Biochemist: Which surface does this nanobody cover on its target, an EfeO-type cupredoxin-like domain-containing protein from Brucellaceae?

The target sequence is: MRYVQAVTILAGLLIISVPAKAKTIEITVEKLAFSPQNIEANVGDVIEWNNKDPMQHTATVKGGWDILLPPRKVTRQVLKSPEAVKFYCRFHPDMIGMLTVKP

The starting nanobody is: QVQLQESGGGLVQPGGSLRLSCAASGFTFSDYDMNWVRQAPEKGLEWVSAIDAEEGIGYYKDSVKGRFTVSRDNAKNTLYLQMNSLKPEDAAQYYCAKPDTDDDGGGYYRGQGTQVTVSS

Predicted starting complex, target first:
């Protein structure tokens, strides 16, 4: 018999688990470029860094966070604080972008 | 220990060509993307070109696209940069560079470099 479990889930629990304002923002990394280059987000949003290149990259803020981006993989980052920063790839410093995170 | 040794630099006229080589040892060369960076007098390091480990696809700074070609020979642990149509602005010390992927935010391992001089 199949494992059909969906019937007994309380509707109230599902409503609580989805924050109304959290967004997932995809940033594509391809041909040594971030797209889009200028991102506005809010605290609690998630960036999905989609590295489409066959090489390793990073998304790095000098003096801040540093995220390795493995080839051909998506990497997730939860935005925890307001900030307005430039980010770049440590291996290819001309790869740059700007991120503004609002409360 | 990572070791990189660049060679093939020299003096050329504008429009001339050079081929740089980089002998690599102390790591599994075929596992790593490789880069060329350069430094002109009174300037910081400038990224020039990269080649991925997986597919061997070359990438270039806009100012050198169509003039420079990066390649690798994994059997010889050697990285190459063919430089054509050289311009005075290309004059620099050229370095072969391996990404430093440690969590502490390192940049590159690089060799001693090889000098490219473009005279009018």
């Amino acid at each position: 018999m199949r494992y059909v479990q969906a019937v007994t889930i309380l509707a109230g629990l599902l409503i609580i688990s989805v924050p109304a304002k959290a967004k997932t923002i995809e940033i594509t990394v391809e041909k040594l470029a971030f797209s889009p280059q200028n991102i506005e987000a809010n605290v609690g949003d998630v960036i999905e860094w989609n590295n489409k290149d066959p090489m390793q990259h990073t998304a790095t803020v000098k003096g801040g966070w540093d995220i390795l981006l493995p080839p051909r993989k998506v990497t997730r980052q939860v935005l925890k604080s307001p900030e307005a920063v430039k980010f770049y790839c440590r291996f290819h410093p001309d790869m740059i972008g700007m991120l503004t995170v609002k409360p | 220990q990572v070791q990189l040794q660049e060679s093939g630099g020299g003096l050329v006229q504008p429009g001339g060509s050079l081929r740089l080589s980089c002998a690599a040892s102390g790591f599994t060369f075929s596992d790593y993307d490789m880069n060329w960076v350069r430094q002109a007098p009174e300037k910081g390091l400038e990224w020039v070109s990269a080649i991925d480990a997986e597919e061997g696809i070359g990438y270039y700074k806009d100012s050198v696209k169509g003039r420079f070609t990066v390649s690798r020979d994994n059997a010889k642990n050697t990285l190459y940069l063919q430089m054509n149509s050289l311009k005075p602005e290309d004059a620099a010390q050229y370095y072969c560079a391996k990404p430093d992927t440690d969590d502490d935010g390192g940049g590159y391992y690089r060799g001693q470099g090889t000098q490219v001089t473009v005279s009018s």

Structural biologist: It mainly covers target loops bearing Leu32, Pro54 to Gln56, and Arg90 to Asp94, along with Arg72 on a strand. Numbering is sequential along each chain. All structures and outcomes here are computed predictions, with no binding measurements behind them.

The binder's Asp33, Ala50, Asp52 and Tyr59 gather around target Met55, while its CDR3 meets target Arg90 and Phe91. Binder Trp47 rests against target Leu32 and His92, Asn35 hydrogen-bonds to that histidine, and Lys61 pairs with target Asp94.

Biochemist: Call the best design at each point the parent. How does A50T/E54I in CDR2 compare with it?

Structural biologist: Predicted affinity decreases sharply. Binder Ala50 lies against target Met55 in the parent, whereas Glu54 has no stable partner. The mutant cannot be placed reliably on the target. A branched threonine may crowd Met55, but the effects of the two edits cannot be separated.

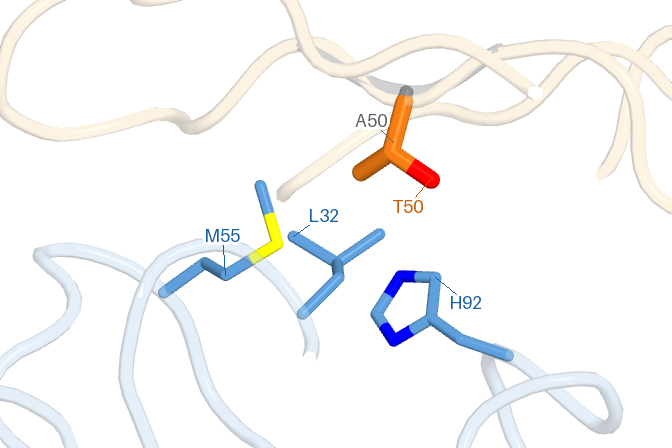
A50T is overlaid on the parent's pose, with the old side chain gray, the new one orange, and target Leu32, Met55 and His92 blue. Dashes in these pictures mark polar contacts in a single prediction; the text counts only contacts that most of the models share.

Biochemist: What about G106E in CDR3?

Structural biologist: Predicted affinity is essentially unchanged, so the parent stays. The backbone hydrogen bond from binder Gly106 to target Arg90 disappears, and the glutamate finds no lasting contact. Elsewhere, binder Glu54 gains a salt bridge to target Arg72, which may compensate.

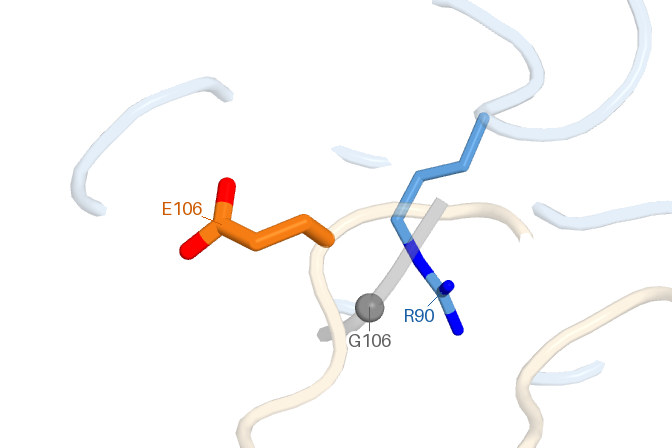
G106E is shown with target Arg90.

Biochemist: And E55N in CDR2?

Structural biologist: That is a large predicted loss. Binder Glu55 forms a salt bridge with target Arg72 in the parent, and the mutant has no dependable binding arrangement. Asparagine is shorter and neutral, so charge or reach probably matters here.

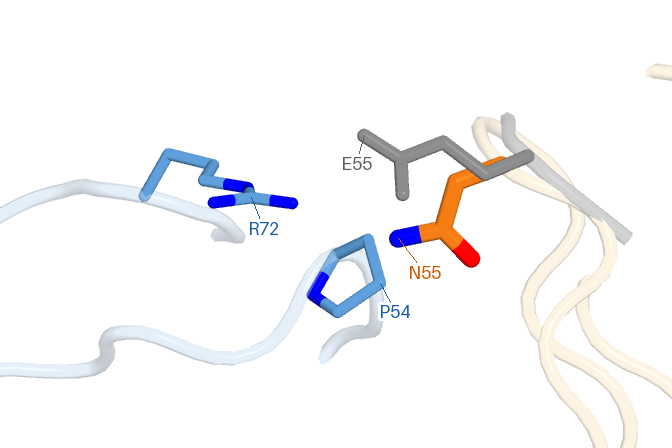
E55N is superimposed on the parent's pose beside target Pro54 and Arg72.

Biochemist: What does Y108A do in CDR3?

Structural biologist: It is expected to reduce affinity greatly. Binder Tyr108 lies against target Phe91 and hydrogen-bonds to its backbone. Alanine has neither the ring nor the hydroxyl, which may be why the mutant's position on the target becomes uncertain.

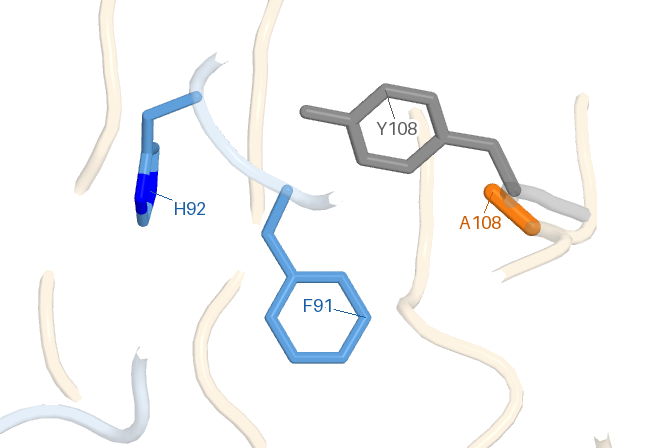
Y108A is overlaid on the parent's pose near target Phe91 and His92.

Biochemist: How does P99M, in the same loop, fare?

Structural biologist: Predicted affinity decreases steeply. Binder Pro99 also presses against target Phe91, and with methionine no convincing complex emerges. Proline's compact ring may both fit the surface and hold CDR3 in shape, as a long, flexible side chain would not.

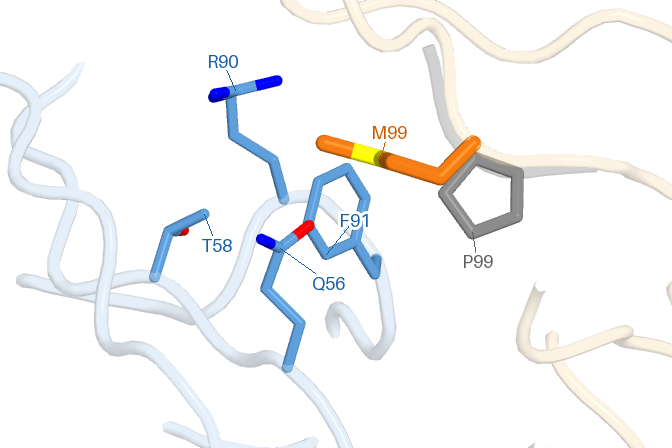
P99M is laid onto the parent's pose with target Gln56, Thr58, Arg90 and Phe91.

Biochemist: What happens with D104P/G105F, also in CDR3?

Structural biologist: The pair is expected to enhance affinity, and this mutant becomes the parent. Binder Asp104 has no regular partner, and Gly105 only grazes target Asp66 and Arg90. After the edits, Pro104 brushes those two residues, while Phe105 spreads over target Thr60, Gly64, Trp65 and Asp66 and makes a backbone hydrogen bond to Asp66. The ring plausibly buries more strand surface, and proline may stiffen the loop, but neither edit can take sole credit.

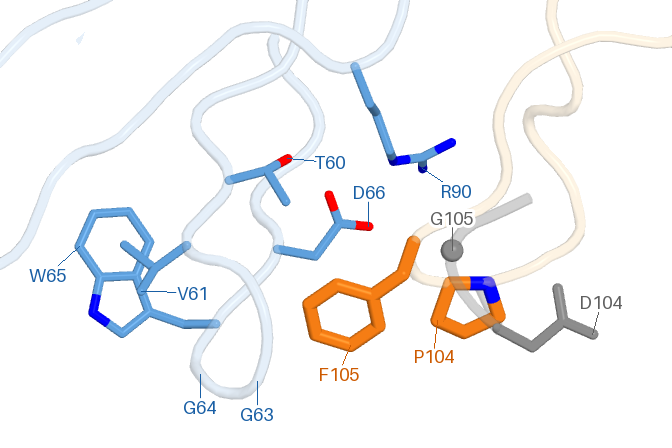
D104P/G105F is shown with target Thr60, Gly64, Trp65, Asp66 and Arg90.

Biochemist: On that parent, what does G106I do?

Structural biologist: It brings a large predicted loss. The backbone bond to target Arg90 goes, and the binder shifts. Its Glu55 leaves target Pro54, its Lys61 leaves Asp94, and its Phe105 leaves Thr60. Glutamate loses the same backbone bond at no evident cost in the earlier parent, so the trouble may be isoleucine's branching or a less accommodating loop.

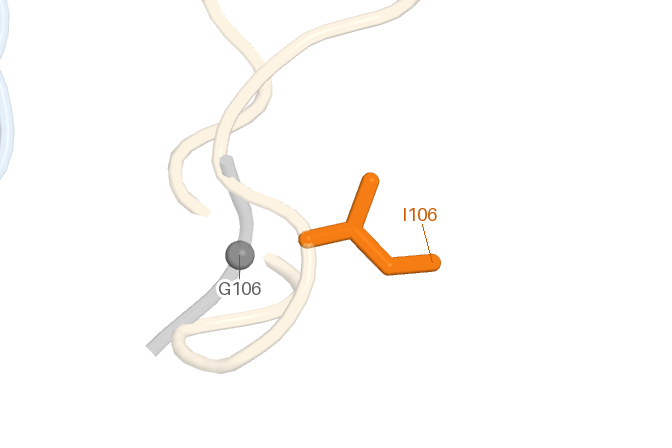
G106I is shown with the parent binder laid onto the mutant's pose.

Biochemist: And Y32N in CDR1?

Structural biologist: Predicted affinity increases, and the edit is carried forward. Neither side chain holds a contact with the target, so the effect looks indirect. Binder Asp103 and Pro104 gain backbone hydrogen bonds to target Arg90, and Pro104 settles against target Asp66, while Phe105 gives up its packing with target Thr60, Gly64 and Trp65. That trade does not clearly explain the result.

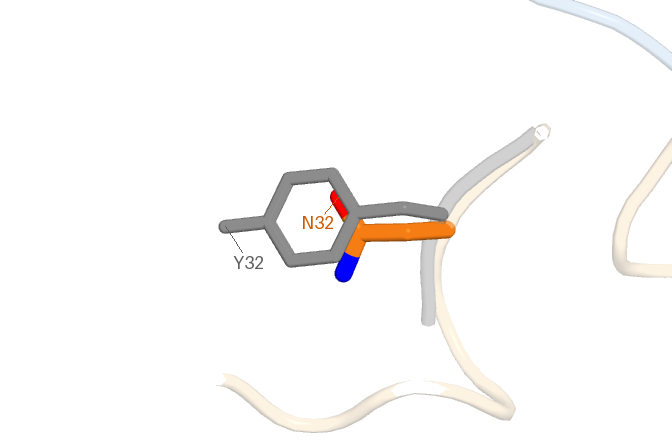
The binder's Y32N edit is seen close up.

Biochemist: What about its neighbor, with D33M?

Structural biologist: Affinity is predicted to decrease greatly. Binder Asp33 sits against target Met55 and hydrogen-bonds to the backbone of Gln56, whereas the mutant has no trustworthy placement. Methionine could offer packing, but probably cannot replace the carboxylate's polar bond.

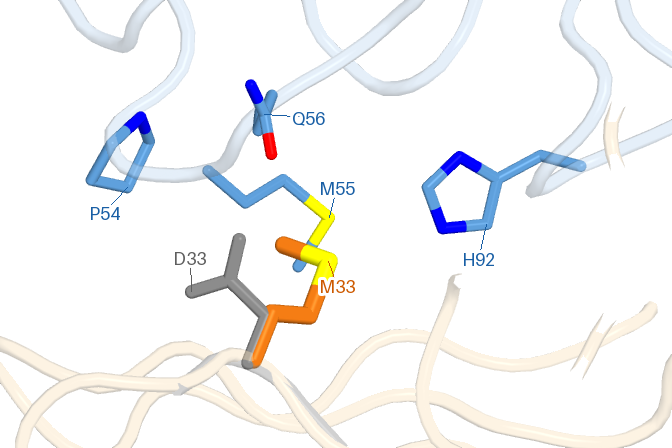
D33M is overlaid on the parent's pose among target Pro54, Met55, Gln56 and His92.

Biochemist: Back in CDR3, how does Y108V compare?

Structural biologist: It is a predicted loss. Valine still meets target Phe91 but lacks tyrosine's hydrogen bond to that residue's backbone. Binder Tyr59 gains packing with target Pro54 as Glu55 loses it, and the links from binder Lys61 to target Asp94 and from binder Asp103 to target Arg90 also go.

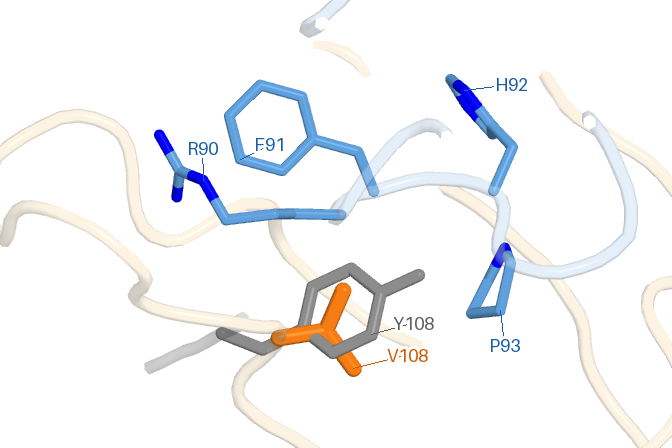
Y108V is shown with target Arg90, Phe91, His92 and Pro93.

Biochemist: And Y108P?

Structural biologist: Here predicted affinity decreases sharply. Proline keeps neither the packing nor the hydrogen bond with target Phe91, and it may also distort the binder's backbone.

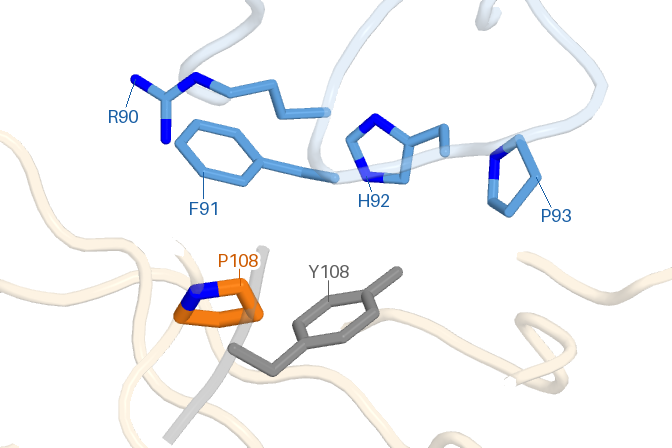
Y108P appears beside target residues Arg90 to Pro93.

Biochemist: What of Y108M?

Structural biologist: It is expected to reduce affinity. Methionine preserves the packing against target Phe91 without the hydrogen bond, and binder Tyr59 again picks up target Pro54. Valine and methionine cost less than alanine and proline, which suggests that nonpolar contact does part of the job, with tyrosine's ring and hydroxyl supplying the rest.

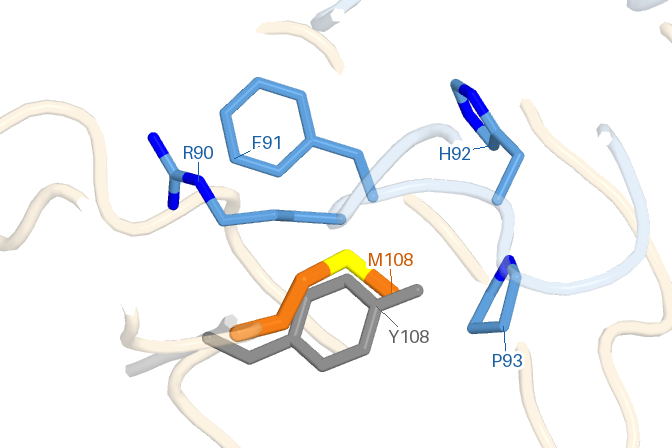
Y108M is drawn with target Arg90, Phe91, His92 and Pro93.

Biochemist: What does the combination P99H/Y108E give?

Structural biologist: A large predicted loss. Both original binder residues lean on target Phe91, and the mutant cannot be positioned with confidence. Polar or charged replacements probably suit that aromatic surface poorly, though each edit's share is unknown.

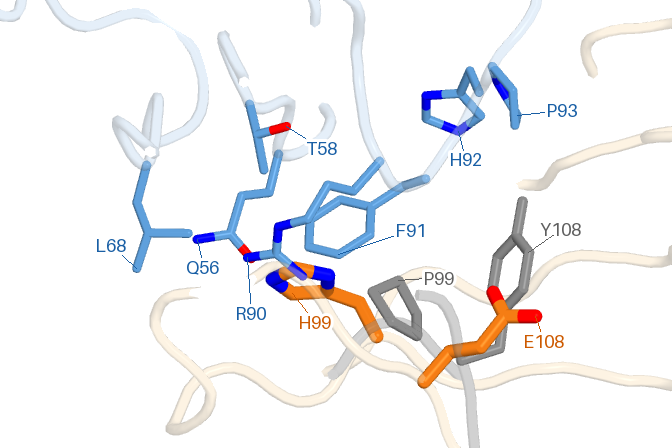
P99H/Y108E is laid onto the parent's pose near target Gln56, Leu68, Arg90, Phe91 and His92.

Biochemist: How about D103R in CDR3?

Structural biologist: That is a predicted gain, and the mutant becomes the parent. Binder Asp103 has a backbone bond to target Arg90, which Arg103 merely skims. Binder Pro104 also loses its bond to Arg90 and its packing with target Asp66. In exchange, binder Thr101 reaches target Gln56, and Phe105 returns to target Thr60 and Gly64. The benefit may come from the loop resettling, since the arginine itself contributes little contact.

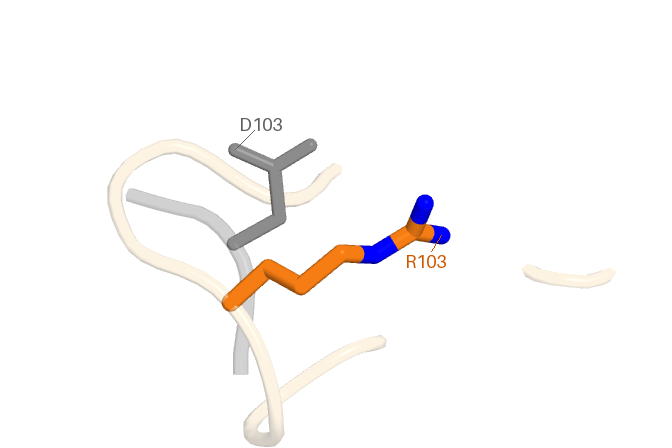
The binder's D103R edit is seen close up.

Biochemist: What follows from P104K/F105W?

Structural biologist: Predicted affinity decreases. Lysine, like the proline it replaces, only brushes target Asp66. The parent's Phe105 covers target Thr60, Gly64, Trp65 and Asp66, while tryptophan retains just Gly64 and Asp66, along with the backbone bond. The larger ring may fit less well, or the loop may miss proline's rigidity.

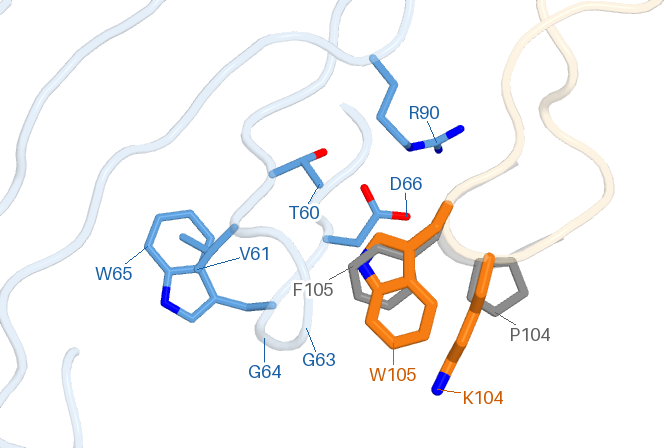
P104K/F105W is shown with target Thr60, Gly64, Trp65, Asp66 and Arg90.

Biochemist: And R103Y/F105D?

Structural biologist: This pair is expected to reduce affinity severely. Binder Tyr103 grazes target Arg90 much as arginine does, but Asp105 keeps none of phenylalanine's contacts. Binder Thr101 loses target Gln56, although Pro104 regains its backbone bond to Arg90. A carboxylate near target Asp66 could be repelled, though the tyrosine may share the blame.

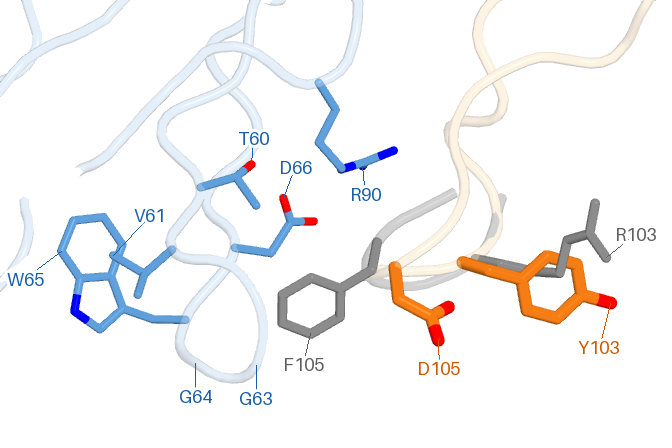
R103Y/F105D appears with target Thr60, Gly64, Trp65, Asp66 and Arg90.

Biochemist: What does F105S do alone?

Structural biologist: It gives a predicted loss. Serine makes only glancing contact with target Arg90, giving up the strand packing and the backbone bond to target Asp66. As a single edit, it supports a contribution from the binder's Phe105 itself.

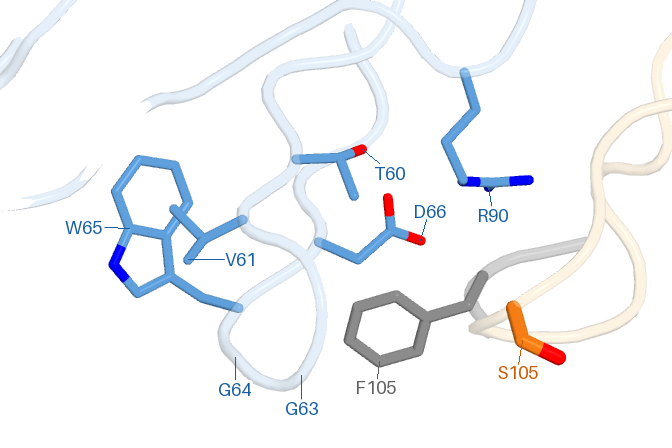
F105S is drawn beside target Thr60, Gly64, Trp65, Asp66 and Arg90.

Biochemist: And D33K in CDR1?

Structural biologist: Predicted affinity decreases steeply. The parent's contacts with target Met55 and Gln56 give way to an unreliable complex. Lysine reverses the charge, but neutral methionine fares badly too, so the likelier need is for a short hydrogen-bond acceptor.

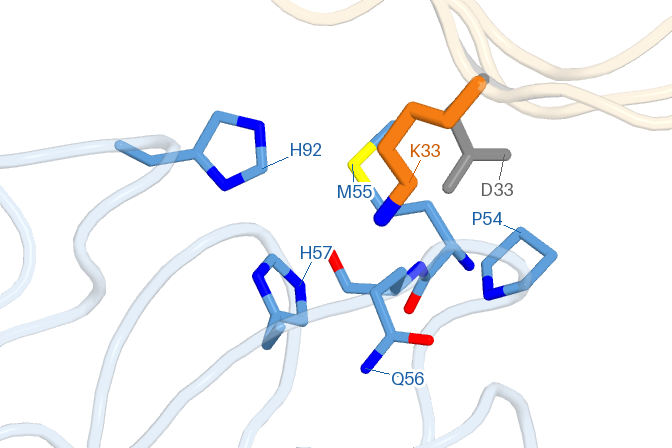
D33K is overlaid on the parent's pose with target Pro54, Met55, Gln56, His57 and His92.

Biochemist: Which design comes out best overall?

Structural biologist: The one carrying Y32N/D103R/D104P/G105F. Its predicted affinity is far above that of the start, and its interface is modelled with confidence.

Its sequence is: QVQLQESGGGLVQPGGSLRLSCAASGFTFSDNDMNWVRQAPEKGLEWVSAIDAEEGIGYYKDSVKGRFTVSRDNAKNTLYLQMNSLKPEDAAQYYCAKPDTDRPFGGYYRGQGTQVTVSS

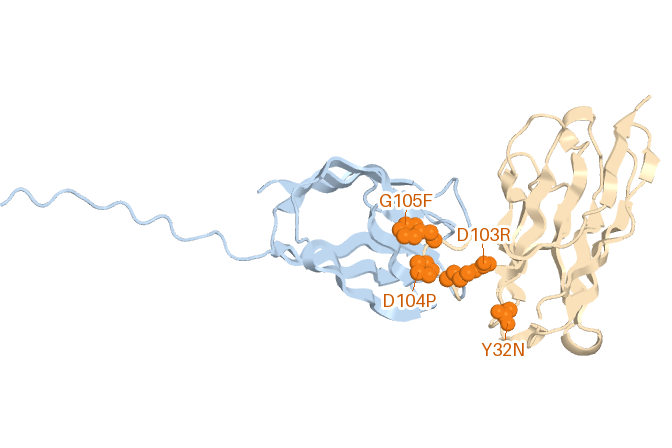
The whole final complex shows the target in pale blue and the binder in pale orange, with side chains that differ from the start as orange spheres.

Biochemist: So what does this target want from a binder?

Structural biologist: The predictions favor compact Pro99 and aromatic, hydrogen-bonding Tyr108 against target Phe91. They favor short Asp33 beside target Met55 and Gln56, acidic Glu55 opposite target Arg72, and Phe105 across the target strands at Thr60 and Gly64 to Asp66. Binder Asn32 and Arg103 seem to help indirectly, while the support for Ala50 and Pro104 comes only from paired edits. Binder Asn35, Trp47, Asp52, Tyr59, Lys61, Asp100 and Thr101 also form the interface, but their alternatives are untested.

On the binder, the predictions argue against long side chains at 33, removing the acid at 55, replacing Pro99 or Tyr108, small polar residues at 105, and isoleucine at 106.